The target is the pH 6 antigen of Yersinia pestis: STVINSKDVSGEVTVKQGNTFHVDFAPNTGEIFAGKQPGDVTMFTLTMGDTAPHGGWRLIPTGDSKGGYMISADGDYVGLYSYMMSWVGIDNNWYINDDSPKDIKDHLYVKAGTVLKPTTYKFTGRVEEYVF

The starting design is a minibinder of 64 residues: MKLTKEQKREIRELLKYIKNPRPRALGQALLDNMSDEDDPDGEDNDDEVKFLMSMYEMVKKKMQ

Predicted structure:
Amino acid sequence: STVINSKDVSGEVTVKQGNTFHVDFAPNTGEIFAGKQPGDVTMFTLTMGDTAPHGGWRLIPTGDSKGGYMISADGDYVGLYSYMMSWVGIDNNWYINDDSPKDIKDHLYVKAGTVLKPTTYKFTGRVEEYVF
Amino acid sequence: MKLTKEQKREIRELLKYIKNPRPRALGQALLDNMSDEDDPDGEDNDDEVKFLMSMYEMVKKKMQ
Repeated sequence: STVINSKDVSGEVTVKQGNTFHVDFAPNTGEIFAGKQPGDVTMFTLTMGDTAPHGGWRLIPTGDSKGGYMISADGDYVGLYSYMMSWVGIDNNWYINDDSPKDIKDHLYVKAGTVLKPTTYKFTGRVEEYVF
Repeated sequence: MKLTKEQKREIRELLKYIKNPRPRALGQALLDNMSDEDDPDGEDNDDEVKFLMSMYEMVKKKMQ
């Protein structure tokens, strides 16, 4: 064969570390008004994920939130519920078994009919990732 | 929702394949303490059934 023309080519690609263990826990940005809630109302959002191998996640309420509560500045306790996780009563934690590399996006909410005061409510907890 | 006795037996057998002792022990404790469909006066176990069934499905998937 006969080579008519040629040109050398080169290039670089940068490979970055993928998303590893990450958690975002944030208050709901919508307005929440005092009184009896007309429906289920999100108090906090939770996003968690890991592209490394895993089997599941747990949210452990800590301090005054033990038992799955948020506490008001006035000392009142209000129970929270999760859409995605299961509450396991033996150790009083929320759990979800999921091995997907995609993020889990969840809400902690109060149920319709819950009475809220015009005050600040606080939740504290810890997220743990586990394998089987 | 409540598990049948047969479902509890199937899950208990599968728990033996979980290598991590902490989730294995939790699963066993749940099975030992939860009511089943033969106990109509027992509390509903919806969240705990969901947790156990997800554990069962994930371990079964790994065995394939």

The site on the target is a stretch of strands and neighbouring loops. Its Val88, Ile90, Tyr95 and terminal Phe132 offer hydrophobic surface, while its Arg58, Ser86, Asn97 and Asp99 offer charges and hydrogen-bonding groups. The binder meets them with helix 2, helix 3 and the loop leading into helix 2. Every structure and outcome here comes from computer prediction, and none from measurement.

Step 1 compares Asn20Ile + Phe51Leu + Met58Gln with the starting design, and predicted binding is far worse. Beforehand, the binder's Asn20, in the loop, hydrogen-bonds to the backbone of target Val131 and rests against Phe132. On helix 3, Phe51 lies on target Val88, Tyr95 and Asn97, and Met58 spans target Gly55, Asn97, Asp98, Asp99 and Phe132. The variant cannot be placed reliably, so its contacts are unknown. A lost hydrogen bond and reduced hydrophobic surface are plausible costs, but no single mutation can be blamed. All three are dropped.

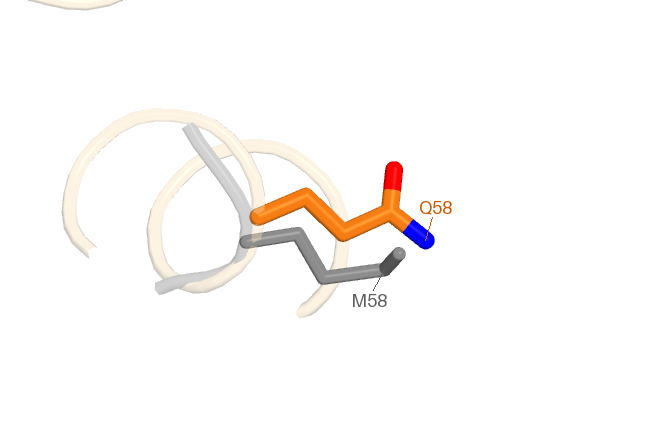
Met58Gln, with the old binder laid onto the new pose, the old side chain gray and the new one orange; target residues, blue in the close-ups, are too distant to be drawn here. Only one of the repeated predictions is pictured each time, with dashes for its possible hydrogen bonds; the description keeps to bonds found in a majority of the models.

In step 2 the binder is changed by Ser54Tyr, and a large impairment of binding is predicted. Ser54, on binder helix 3, hydrogen-bonds to target Asn97, whereas the tyrosine variant has no dependable pose. Tyrosine also has a hydroxyl, but carries it at the far end of a bulky ring, which probably cannot fit where serine does. Serine stays.

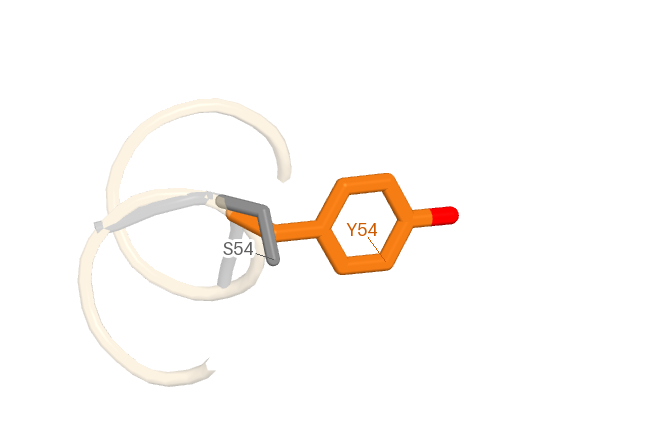
Ser54Tyr, with the old binder laid onto the new pose and no target residue near enough to draw.

With Asn20Leu + Ala29Val + Met55Val in step 3, predicted binding weakens sharply. In the starting design, Ala29 on helix 2 only grazes target Ile90, while Asn20 and the helix 3 residue Met55 both touch target Phe132. The new arrangement is too uncertain to read. Leucine has no side-chain hydrogen bond to offer target Val131, and valine is shorter than methionine and less comfortable in a helix than either residue it replaces. Any of these could contribute, and the set is discarded.

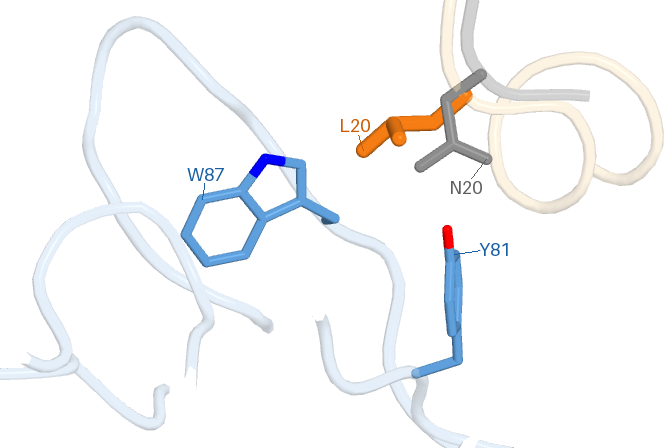
Asn20Leu, with the old binder laid onto the new pose and target Tyr81 and Trp87 drawn.

For Asp47Asn, step 4, the prediction is that binding is down. Asp47, on binder helix 3, sits against target Ser86 and makes hydrogen bonds involving the backbone to Ser86 and Trp87. Asparagine is almost the same size, but removes the charge and swaps an acceptor oxygen for a donor group. With no trustworthy pose for the variant, the contacts cannot say which difference matters. Aspartate is retained.

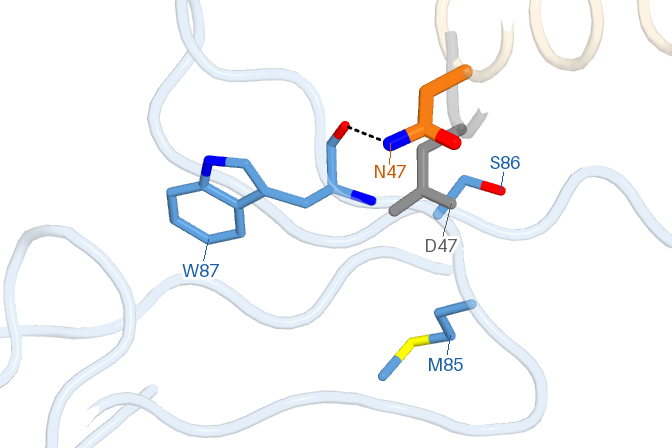
Asp47Asn beside target Met85, Ser86 and Trp87.

Step 5 sets Met34Leu against the still unchanged starting design, and its predicted binding is better. Position 34 lies in a binder loop and has no lasting contact with the target as either residue, so the contacts do not explain the gain. An effect on the binder's own packing is one possibility. This variant becomes the best design so far.

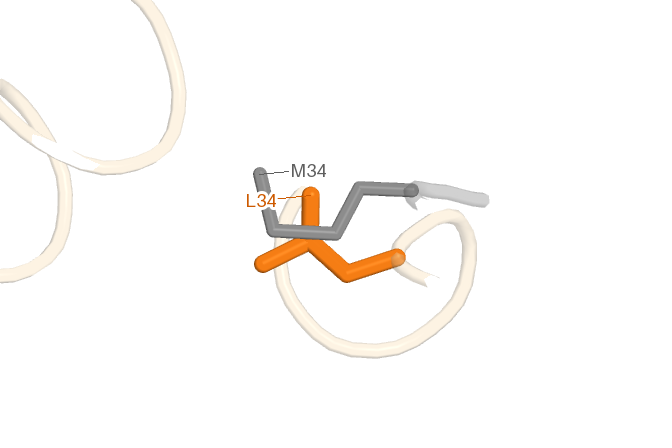
Met34Leu, with no target residue close enough to be shown.

Step 6 introduces Arg22Glu + Pro23Ile on helix 2, and what follows is a large enhancement of predicted binding. The binder's Arg22 forms a salt bridge with target Glu128, but also presses against target Arg58, putting like charges together. Glu22 gives up that bridge and pairs with Arg58 instead. Next door, Pro23 touches target Phe132, whereas Ile23 reaches both Tyr130 and Phe132. Elsewhere, binder Val59 gains contact with target Phe132, and binder Lys61 loses its salt bridge to target Asp99. Turning repulsion into attraction and covering more aromatic surface are both likely benefits, though their shares cannot be separated. Both mutations are carried forward.

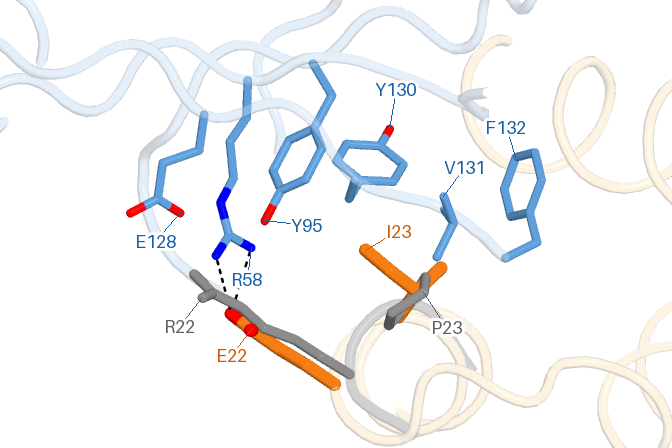
Arg22Glu + Pro23Ile among target Arg58, Tyr95, Glu128, Tyr130, Val131 and Phe132.

With Lys50Arg in step 7, predicted binding holds steady. Lys50, on binder helix 3, just brushes target Met84 and Ser86, while arginine hydrogen-bonds to Ser86 and to the backbone of target Met85. New hydrogen bonds need not bring a net gain, perhaps because the groups involved must first give up bonds to water. The mutation is not kept.

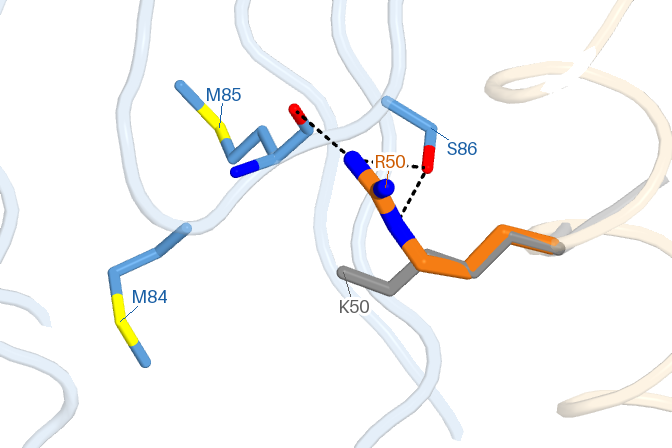
Lys50Arg next to target Met84, Met85 and Ser86.

The call for step 8, Asn33Ile, is that predicted binding is flat. On binder helix 2, a glancing contact between Asn33 and target Ile90 becomes real packing with isoleucine. Binder Lys61 also regains its salt bridge to target Asp99, but binder Glu48 loses its contact with target Val88 and its hydrogen bond to the Gly89 backbone. The gains and losses may simply cancel, and asparagine remains.

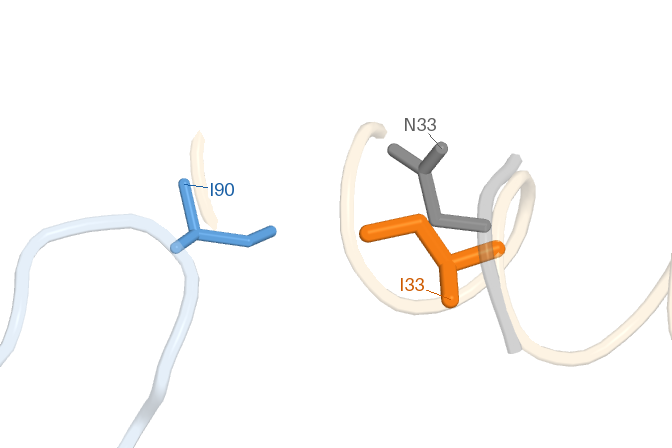
Asn33Ile alongside target Ile90.

Step 9 weighs Ala25Glu + Met58Ile + Lys62Arg against the best design so far, and binding is predicted to be better. Binder position 25, on helix 2, makes no consistent target contact before or after. On helix 3, Ile58 keeps methionine's contacts with target Asn97, Asp98, Asp99 and Phe132, but not Gly55. Where Lys62 scarcely reaches target His54 and Asp99, Arg62 hydrogen-bonds to the His54 backbone and lies against Asp99 in a salt bridge. Binder Lys50 also gains a hydrogen bond to the backbone of target Met84, while binder Glu48 lets go of target Val88 and Gly89. Arginine makes the most visible difference, but that does not establish it as the cause. All three mutations go forward.

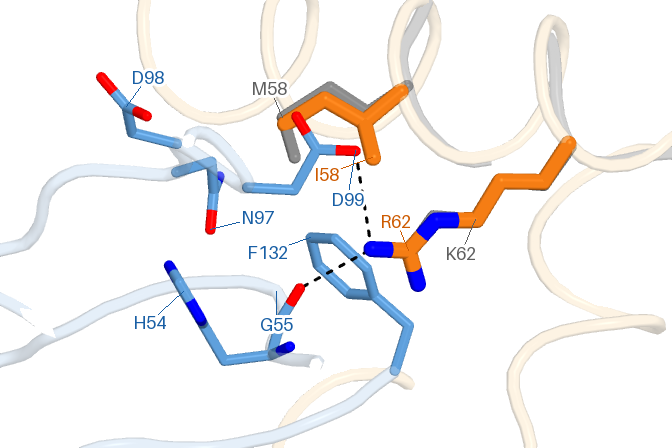
Met58Ile + Lys62Arg with target His54, Gly55, Asn97, Asp98, Asp99 and Phe132.

In step 10 the binder takes Leu30Val, and a slight enhancement of binding is predicted. Leu30, on helix 2, rests on target Val88 and Ile90, which the shorter valine only skims. Binder Ala29 now settles against Ile90, while binder Leu26 loses contact with Val88. The smaller side chain may let the helix sit a little differently on this hydrophobic patch. Valine is kept.

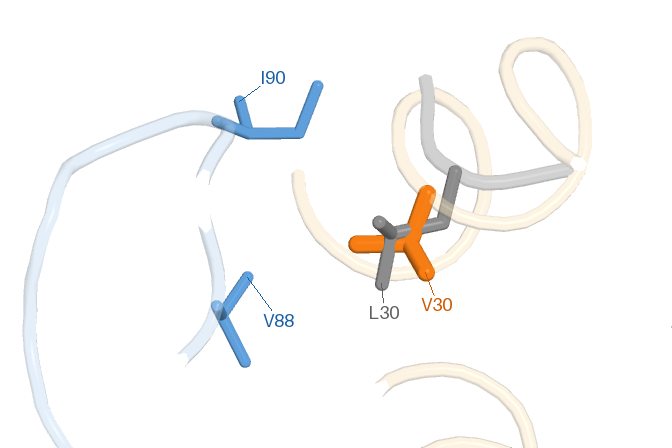
Leu30Val facing target Val88 and Ile90.

With Arg62Lys in step 11, modelled binding stays about the same. Returning to lysine removes the hydrogen bond to the backbone of target His54 and the salt bridge to Asp99, leaving only faint contact with each. This reversal isolates one part of step 9 and suggests that, at least in the present design, arginine is not needed to sustain that gain. The best design so far keeps Arg62.

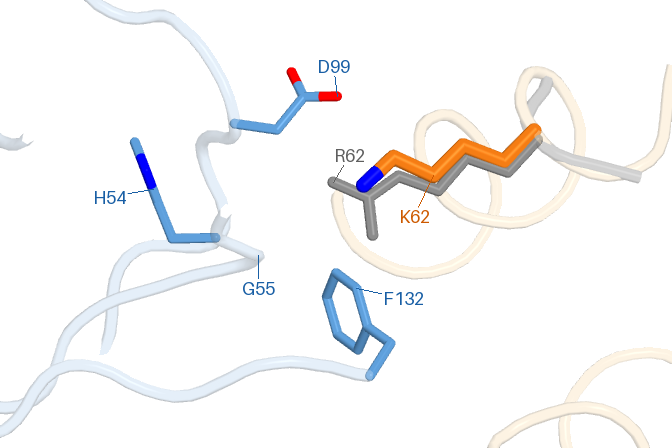
Arg62Lys near target His54, Gly55, Asp99 and Phe132.

For Ile58Leu, step 12, computed binding is flat. The binder's Leu58 still lies against target Asn97, Asp98 and Phe132, though no longer Asp99. Binder Arg62 also loses its salt bridge to Asp99, and binder Val30 gains packing against target Ile90. Either branched hydrophobic side chain seems able to fill this spot, and isoleucine stays.

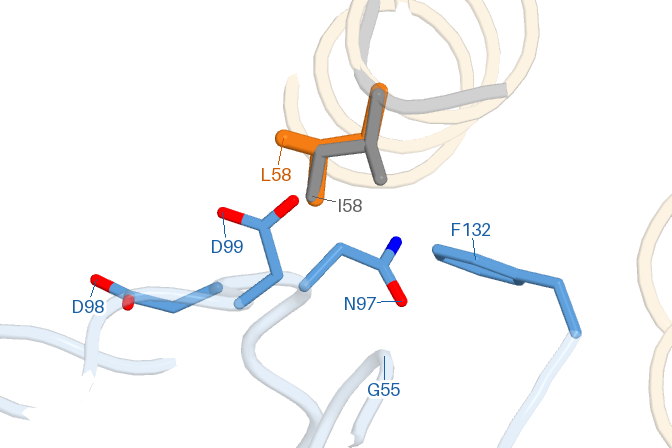
Ile58Leu among target Gly55, Asn97, Asp98, Asp99 and Phe132.

Step 13 compares Phe51Val with the best design so far, and predicted binding is equivalent. Valine keeps the backbone hydrogen bond to target Asn97 but loses the ring's packing against Val88, Tyr95 and Asn97. Target Ile90 exchanges binder Leu26 and Ala29 for Val30, and binder Asp47 stops packing against target Trp87. The contacts do not explain why so much loss costs so little, but the ring appears dispensable in this design. The mutation is not adopted.

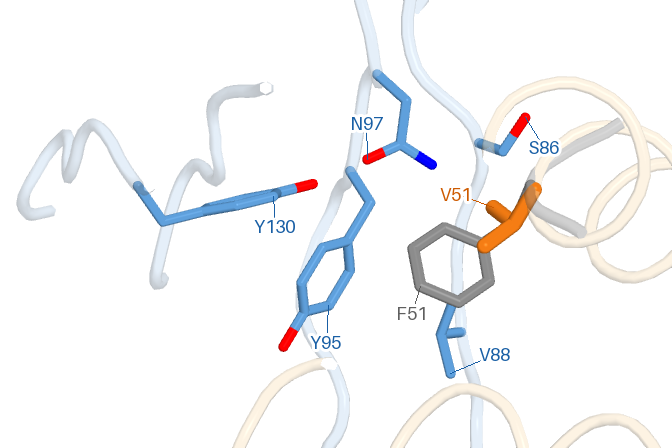
Phe51Val with target Ser86, Val88, Tyr95, Asn97 and Tyr130.

Step 14 changes the binder by Asp47Ser, with no net effect on predicted binding. Serine loses aspartate's packing against target Ser86 and Trp87 but preserves the hydrogen bonds to both. Since serine is neutral too, lost charge alone is a poor explanation for asparagine's result in step 4. Hydrogen-bond geometry may matter more, although the surrounding design has also changed since then. Asp47 remains in the binder.

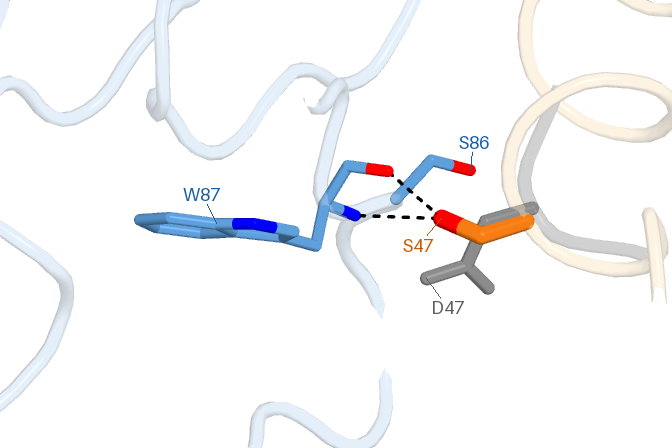
Asp47Ser beside target Ser86 and Trp87.

With Ile58His in step 15, predicted binding weakens. Histidine keeps contact with target Phe132 but loses Asn97, Asp98 and Asp99. The binder's Ala29, Asp47 and Val59 also lose packing against target Ile90, Trp87 and Phe132 respectively, while its Val30 gains packing against Ile90 and its Ser54 against Asn97. A flat, polar ring probably fits this space less well than methionine, isoleucine or leucine. The mutation is dropped.

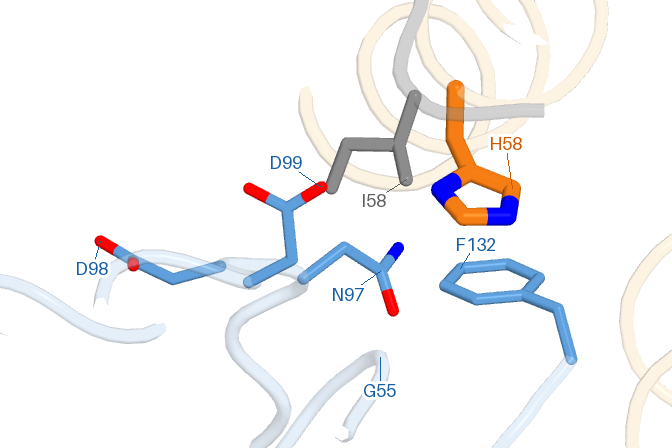
Ile58His with target Gly55, Asn97, Asp98, Asp99 and Phe132.

The best design overall is the one from step 10. It carries Arg22Glu + Pro23Ile + Ala25Glu + Leu30Val + Met34Leu + Met58Ile + Lys62Arg, has a confidently modelled interface, and is predicted to bind far better than the start.

Its sequence is: MKLTKEQKREIRELLKYIKNPEIRELGQAVLDNLSDEDDPDGEDNDDEVKFLMSMYEIVKKRMQ

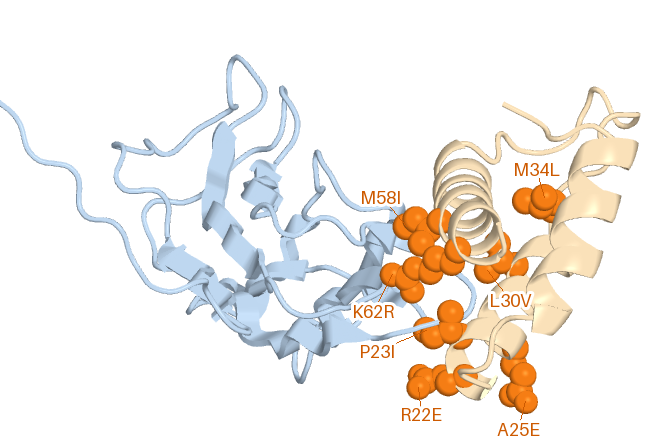
The whole final complex, with the target pale blue, the binder pale orange and the side chains that differ from the start as orange spheres.

The predictions favor a binder that surrounds target Phe132 with hydrophobic side chains, here Ile18, Ile23, Met55, Ile58 and Val59, and answers target Arg58 with a negative charge. The largest gain comes from binder Glu22 and Ile23 together. Binder position 58 suits an aliphatic residue, with leucine serving about as well as isoleucine. Over target Ile90, modest bulk is enough, and valine slightly outperforms leucine at binder position 30. Leucine is also favored over methionine at position 34, despite making no stable contact with the target.

The favored designs keep a set of compact polar residues as well: binder Asn20 at the backbone of target Val131, Ser54 at target Asn97, and aspartate or serine at position 47 against target Ser86 and Trp87. The case for Asn20 is less certain, because it is only ever replaced alongside other mutations. Binder positions 33, 50, 51 and 62 tolerate the alternatives tried, even when contacts appear or vanish. The predictions argue against tyrosine at binder position 54, asparagine at 47, histidine at 58 and, probably, a positive charge facing target Arg58.